# A nanobody against ribosome-binding factor A

The target was ribosome-binding factor A from an Elusimicrobiota bacterium: MISRRLERVNELLLREIANFVLENQPPDTGLLTFTSVKTTDDLMSARVFYSVLGSDAEKTRAAEALNGMKYDLTRSMRRLESLRRIPVLEFVWDETPERAARINELIQRIHTEEPPPPAPRRRKRPEGQ

The starting binder was a 119-residue nanobody: QVKLQESGGGLVQPGGSLRLSCASSVPLSSINNLGWYRQAPGKQRELVAGIFSNGNTRYADSVKGRFTISRDDAKNTVFLQMNSLTTEDTAVYYCNAYIFEGRQGLQYWGQGTQVTVSS

The site combined a helical stretch of the target, from E7 to E23, with a strand from L31 to S36 and nearby loops. The nanobody's CDR3 spanned both: F100 and R103 lay against the helix, G105 and Q107 followed the strand, and Y98 bridged the two. CDR1 and CDR2 met target N19, L22, E23 and Q25, while framework residues Y37 and W109 covered target L31. Numbering is sequential along each chain, with no antibody scheme applied.

Nothing here was measured: the structures were predicted, and each mutation's effect was inferred from the model's score for the interface. Every design was made from, and compared with, the best one so far, called the parent.

## CDR3 and CDR2 along the helix

F100W + G105A, both in CDR3, was far inferior to the starting design by the score. F100 had rested on target L14, R15 and A18, and G105 had made a backbone-to-backbone hydrogen bond with target T35. With both enlarged, the model could not place the nanobody reliably. Crowding at either position was plausible, and the starting design remained the parent.

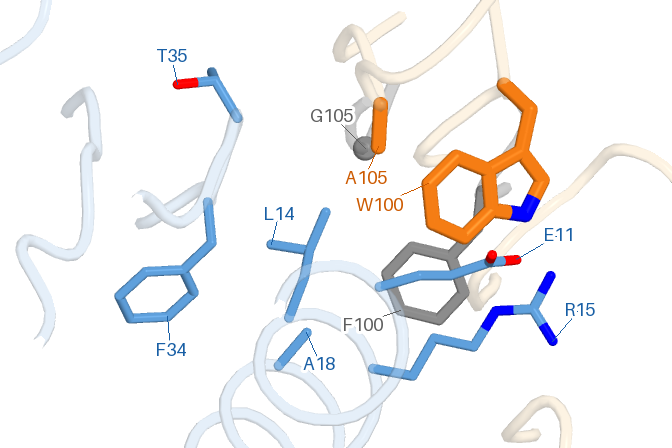
F100W + G105A near target L14, R15, A18 and T35, with old side chains in gray, new ones in orange and target residues in blue. The close-ups each come from a single predicted structure, whose polar contacts are dashed; some don't hold up in repeat predictions, and the text doesn't count them.

With F52R + R103Y, predicted affinity increased greatly. In CDR2, F52 had simply packed against target L22 and E23. Arginine kept the L22 contact and added a salt bridge to E23 and a hydrogen bond to target N19, a natural fit for this partly greasy, partly polar patch. In CDR3, Y103 gave up the salt bridge to target E7 but still lay against E7 and E11. The pose shifted, and binder Q44 and R58 gained hydrogen bonds to the target's S55 backbone and to Q25, respectively. Neither mutation could be credited alone, and both went into the new parent.

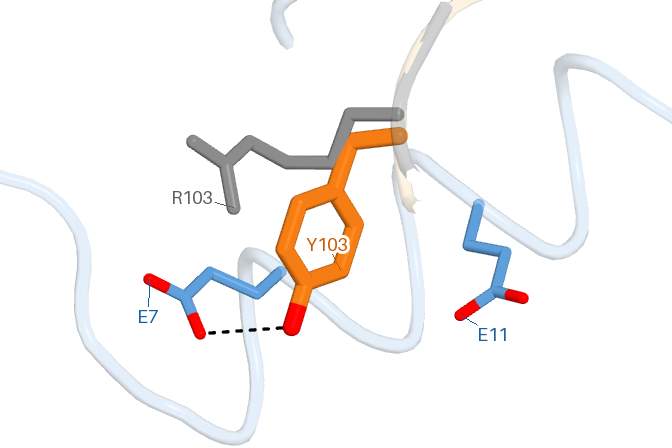
R103Y beside target E7 and E11.

## CDR3 between strand and helix

G105L caused a large decrease in predicted affinity. The parent's glycine had bonded to the backbone of target T35, whereas the leucine design had no dependable pose. Such a bond brings two main chains close together, and this one probably left little room for a side chain.

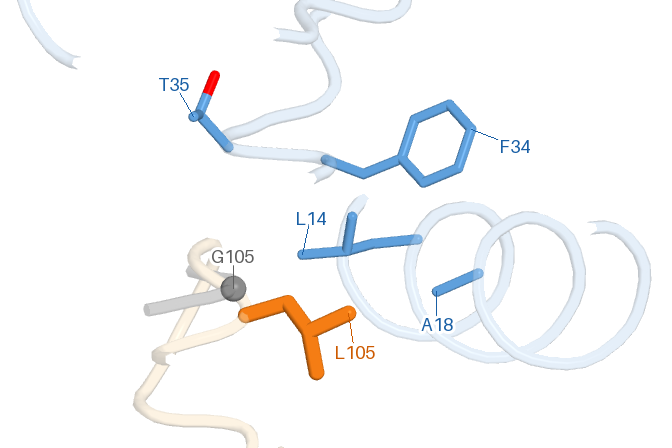
G105L with target L14, A18, F34 and T35.

Y98N was far inferior by the score. Tyrosine had packed against target L22, T33 and F34 while hydrogen bonding to the F34 backbone. With asparagine, no convincing complex emerged. It can form hydrogen bonds too, but presumably lacked the reach and broad ring that this spot required.

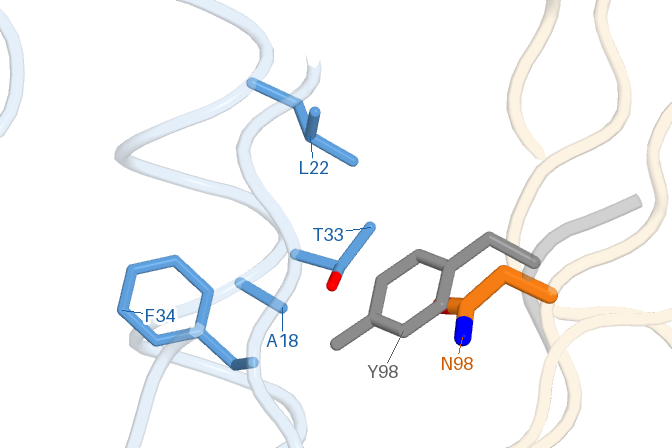
Y98N with target A18, L22, T33 and F34.

Predicted affinity fell steeply for G102N + G105F. Binder G102 had only grazed target E11 and R15, while G105 had held the backbone bond to T35. Replacing both left the pose uncertain. Given the result with leucine, a ring at 105 could have been enough to explain this, so the effect of N102 stayed unknown.

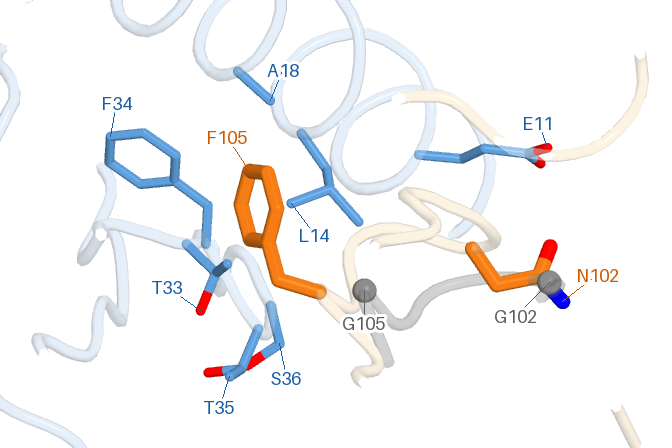
G102N + G105F laid onto the parent's pose, near target E11, L14, T33, F34 and T35.

F100L came out inferior to the parent by the score. Leucine touched the same target residues as phenylalanine, L14, R15 and A18, but the pose moved. Binder Q44 lost its hydrogen bond to the target's S55 backbone, and R52 lost its bond to N19. The flat ring may have seated the nanobody in a way that a smaller, branched side chain could not.

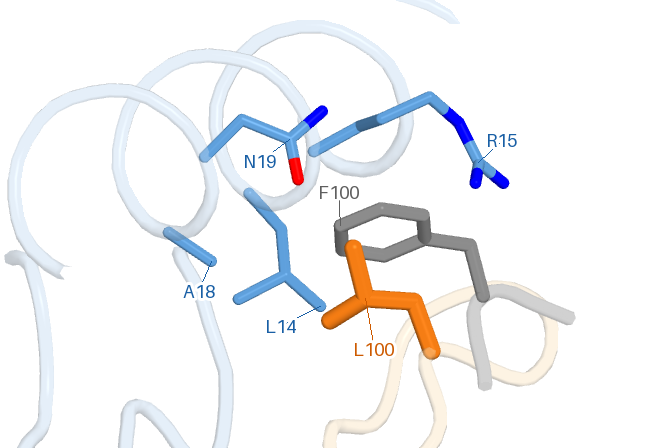
F100L against target L14, R15, A18 and N19.

For Y98H, the decrease in predicted affinity was large. Tyrosine's packing and its bond to the target's F34 backbone gave way to a complex the model could not settle on. A ring alone was evidently not enough, perhaps because histidine is shorter and more polar.

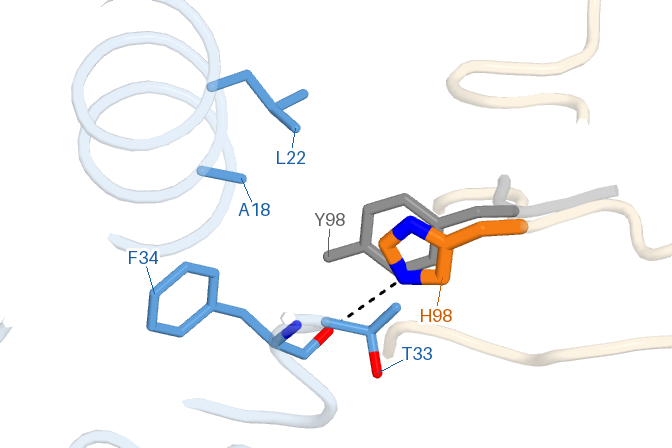
Y98H with target A18, L22, T33 and F34.

G102Y proved far inferior by the score. Like the glycine before it, tyrosine only brushed target E11 and R15, although the pose changed. The contacts did not explain the loss. One possibility is that CDR3 needed glycine's backbone freedom here.

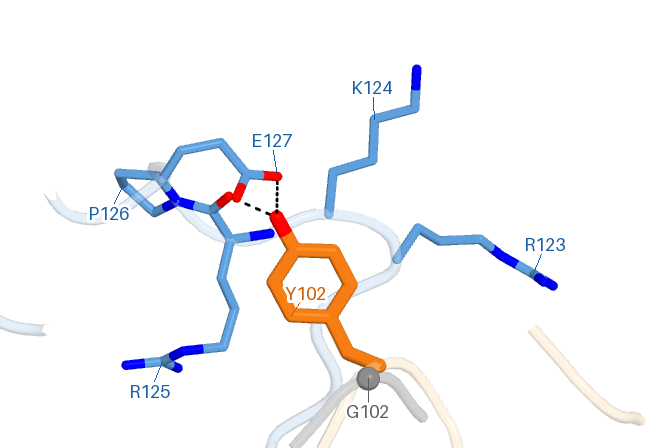
G102Y with target residues R123 to E127.

## CDR1 and CDR2 around target L22

N33Q, in CDR1, increased predicted affinity. Asparagine had made only glancing contact with target L22, and the longer glutamine lightly touched both L22 and L31. Elsewhere, the backbone of binder G102 gained a hydrogen bond to target R15. With so little direct contact, the benefit may have come from a small adjustment of the neighboring loops. Q33 was carried forward.

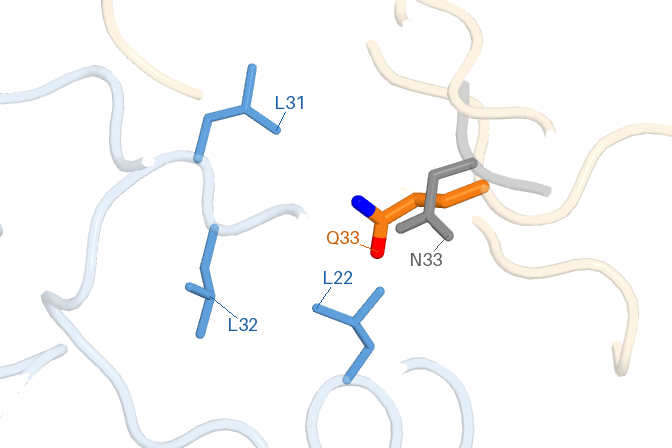
N33Q near target L22, L31 and L32.

By the score, N32L + R52H was inferior to this new parent. Binder N32 and R52 had both hydrogen bonded to target N19, and R52 had also paired with E23. Leucine and histidine merely packed against L22. Binder N56 lost its bond to target E23 as the pose shifted, and G102 lost its bond to R15. Trading polar partners for packing seemed a poor exchange here, though the two mutations were not separated.

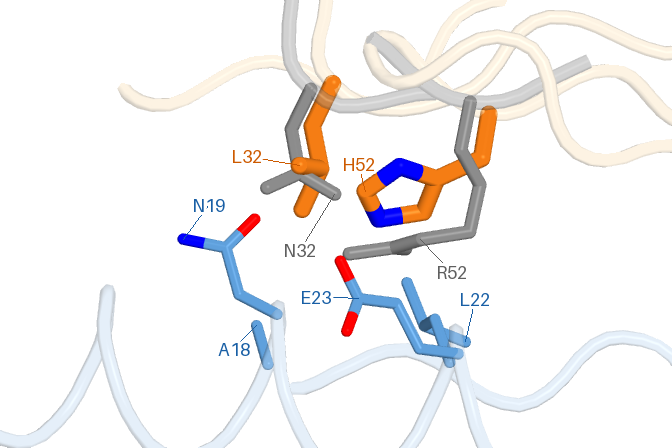
N32L + R52H with target A18, N19, L22 and E23.

R52N + Y98S lowered predicted affinity sharply. N52 kept the contact with target L22 but neither of arginine's polar interactions, and S98 made no lasting contact where tyrosine had bridged helix and strand. The nanobody moved, losing hydrogen bonds from its N32, N54 and G102 to target N19, E23 and R15, respectively. Either shortened side chain could have contributed.

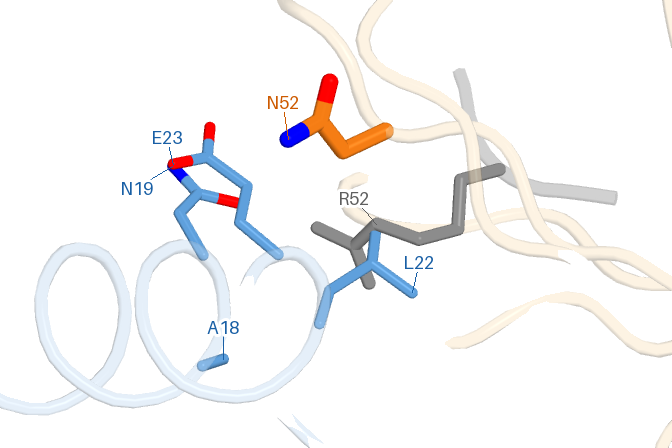
The R52N mutation with target A18, N19, L22 and E23.

## CDR3, from its base to its tip

Y108H was superior by the score. Neither tyrosine nor histidine at this position made consistent contact with the target. Nearby, binder Q107 gained packing against target L31, and Y98 gained packing against A18 while losing it against F34. The effect was probably indirect, through the seating of CDR3, and the contacts gave no firmer explanation. H108 became part of the parent.

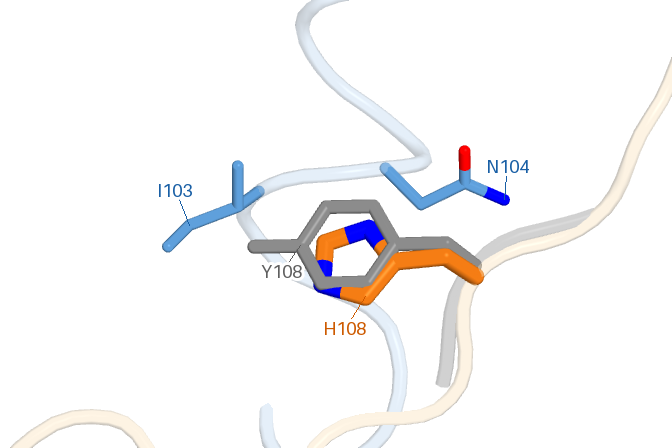
Y108H near target I103 and N104, with the earlier binder laid onto the new pose.

With G105Q, predicted affinity dropped a long way. Glycine's backbone bond to target T35 was again replaced by an unresolved pose. Polar glutamine had fared as poorly as greasy leucine, which suggested that the trouble was having a side chain at all.

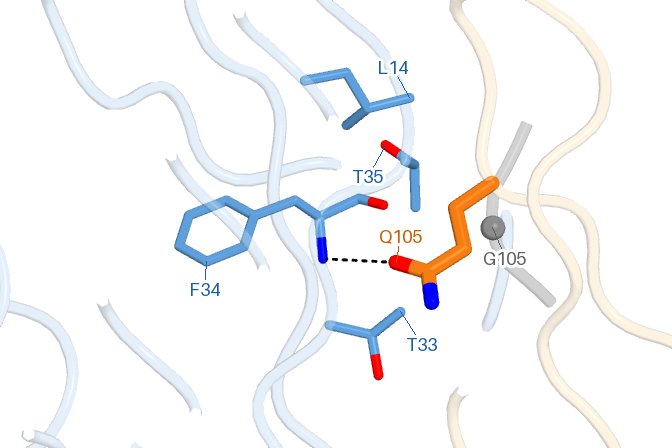
G105Q with target L14, T33, F34 and T35.

The F100M design was much inferior by the score. Methionine kept phenylalanine's contacts with target L14 and A18 but not R15. In the shifted pose, binder Q33, Y98 and Y103 picked up packing against target L22, F34 and N10, respectively. However, N32 lost its hydrogen bond to target N19, and R52 lost its packing and salt bridge with E23. As with leucine, removing the ring appeared to unsettle polar contacts farther along the helix.

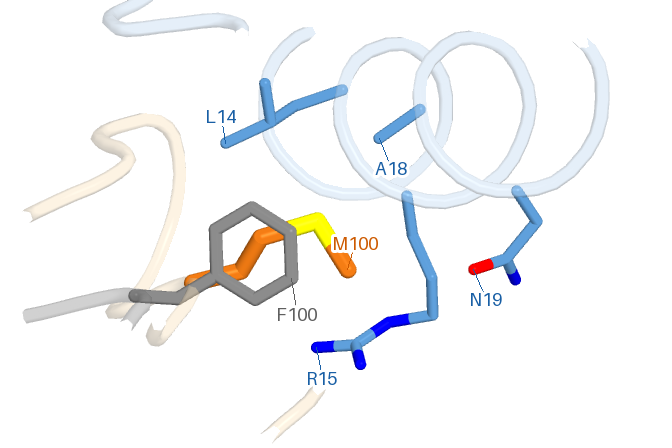
F100M against target L14, R15, A18 and N19.

E101S + Y103K brought a large decrease in predicted affinity. Position 101 had no stable target contact before or after. Y103 had packed against target E11, whereas lysine only skimmed E7, E11, L14, T35 and S36. The pose moved, and binder Y98 regained its packing on target F34. Despite the two nearby glutamates, the positive charge found no salt bridge, although E101S may also have mattered by altering the loop.

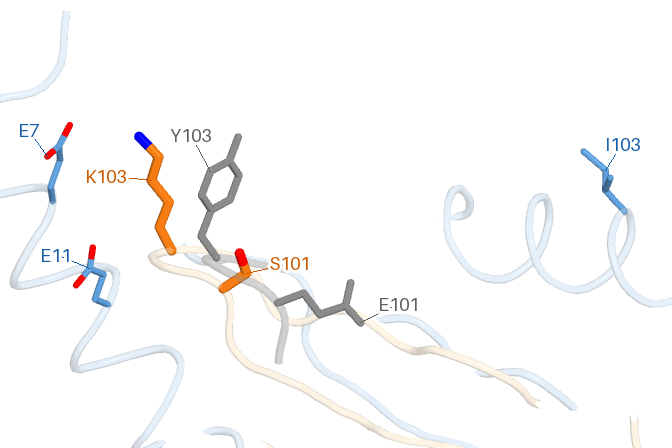
E101S + Y103K with target E7, E11 and I103.

Y98E + Q107A was also far inferior by the score. Y98 had linked target A18, L22, T33 and the F34 backbone, while Q107 had packed against L31 and T33 and hydrogen bonded to T33. Without them, the model found no reliable arrangement. Glutamate likely suited tyrosine's partly hydrophobic pocket badly, and alanine could not supply glutamine's bond, but their shares of the loss were unknown.

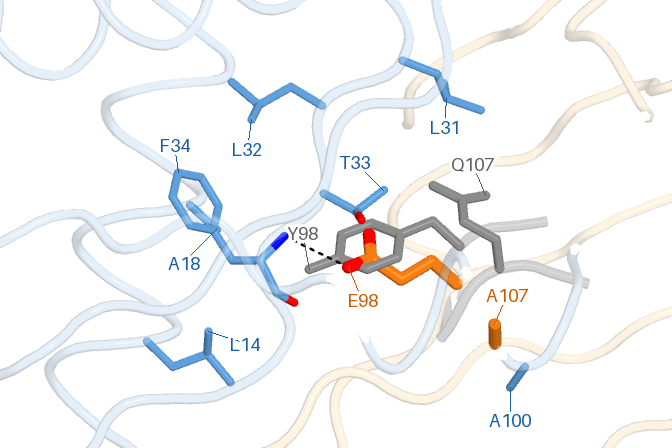
Y98E + Q107A with target A18, L31, T33 and F34.

F100L, tried again on the parent that now carried Q33 and H108, decreased predicted affinity greatly. Leucine once more matched the ring's contacts with target L14, R15 and A18, and once more the pose moved. Binder Y98 gained packing on target F34, but N32 lost its bond to N19 and R52 its packing on E23. Touching the same residues apparently did not amount to holding the same geometry.

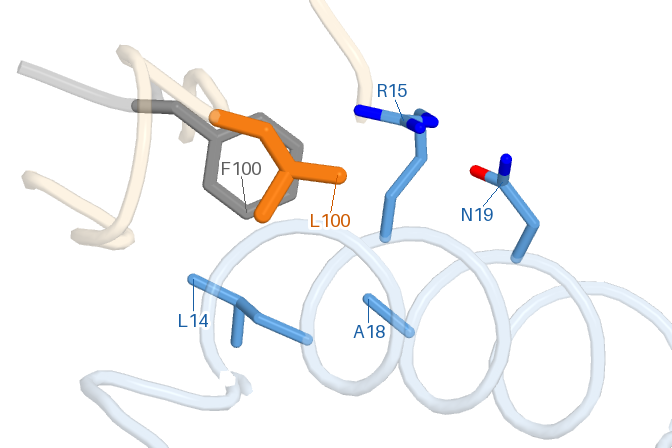
F100L in the updated parent, against target L14, R15, A18 and N19.

Q104Y left the design far inferior by the score. Glutamine had been in faint contact with target L14 and T35, while tyrosine packed against S36 in an altered pose. Binder R52 gained a hydrogen bond to target Q25, and R58 packed on Q25 and bonded to the G30 backbone. But R52 lost its bond to N19 and all its hold on E23. The added ring seemed to buy a local contact at the expense of CDR2's grip on the helix.

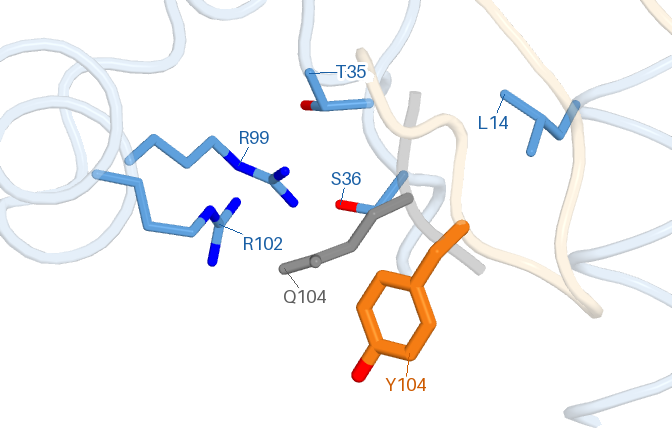
Q104Y with target L14, T35, S36, R99 and R102.

## The whole interface

The best design carried N33Q + F52R + R103Y + Y108H. It was far superior to the start by the score, and its interface was predicted with confidence.

Its sequence was: QVKLQESGGGLVQPGGSLRLSCASSVPLSSINQLGWYRQAPGKQRELVAGIRSNGNTRYADSVKGRFTISRDDAKNTVFLQMNSLTTEDTAVYYCNAYIFEGYQGLQHWGQGTQVTVSS

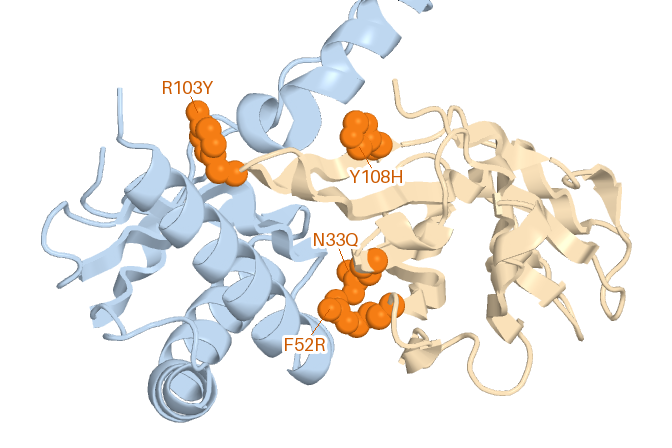
The final complex, with the target in pale blue, the binder in pale orange and the side chains that differ from the start as orange spheres.

The predictions favored a binder that held helix and strand together through three CDR3 positions. Position 98 needed tyrosine, to pack on target A18, L22 and T33 and reach the F34 backbone. Position 100 needed phenylalanine over target L14, R15 and A18. Position 105 needed glycine, for the close backbone bond to target T35.

Around that core, the predictions favored polar partners for target N19 and E23: the long, positively charged R52, supported by binder N32, N54 and N56. Binder R58 bonded to target Q25, Y103 lay on E11, Q107 bonded to T33, and Y37 and W109 covered L31. The evidence for N32, R52, Y103 and Q107 came from paired mutations, while Q33 and H108 each helped alone, probably indirectly.

The changes to avoid, by these predictions, were any side chain at 105, shorter residues at 98, aliphatic replacements at 100, and tyrosine at 102 or 104. Designs that lost polar contacts with target N19 or E23 consistently had lower predicted affinity, even when they gained packing elsewhere.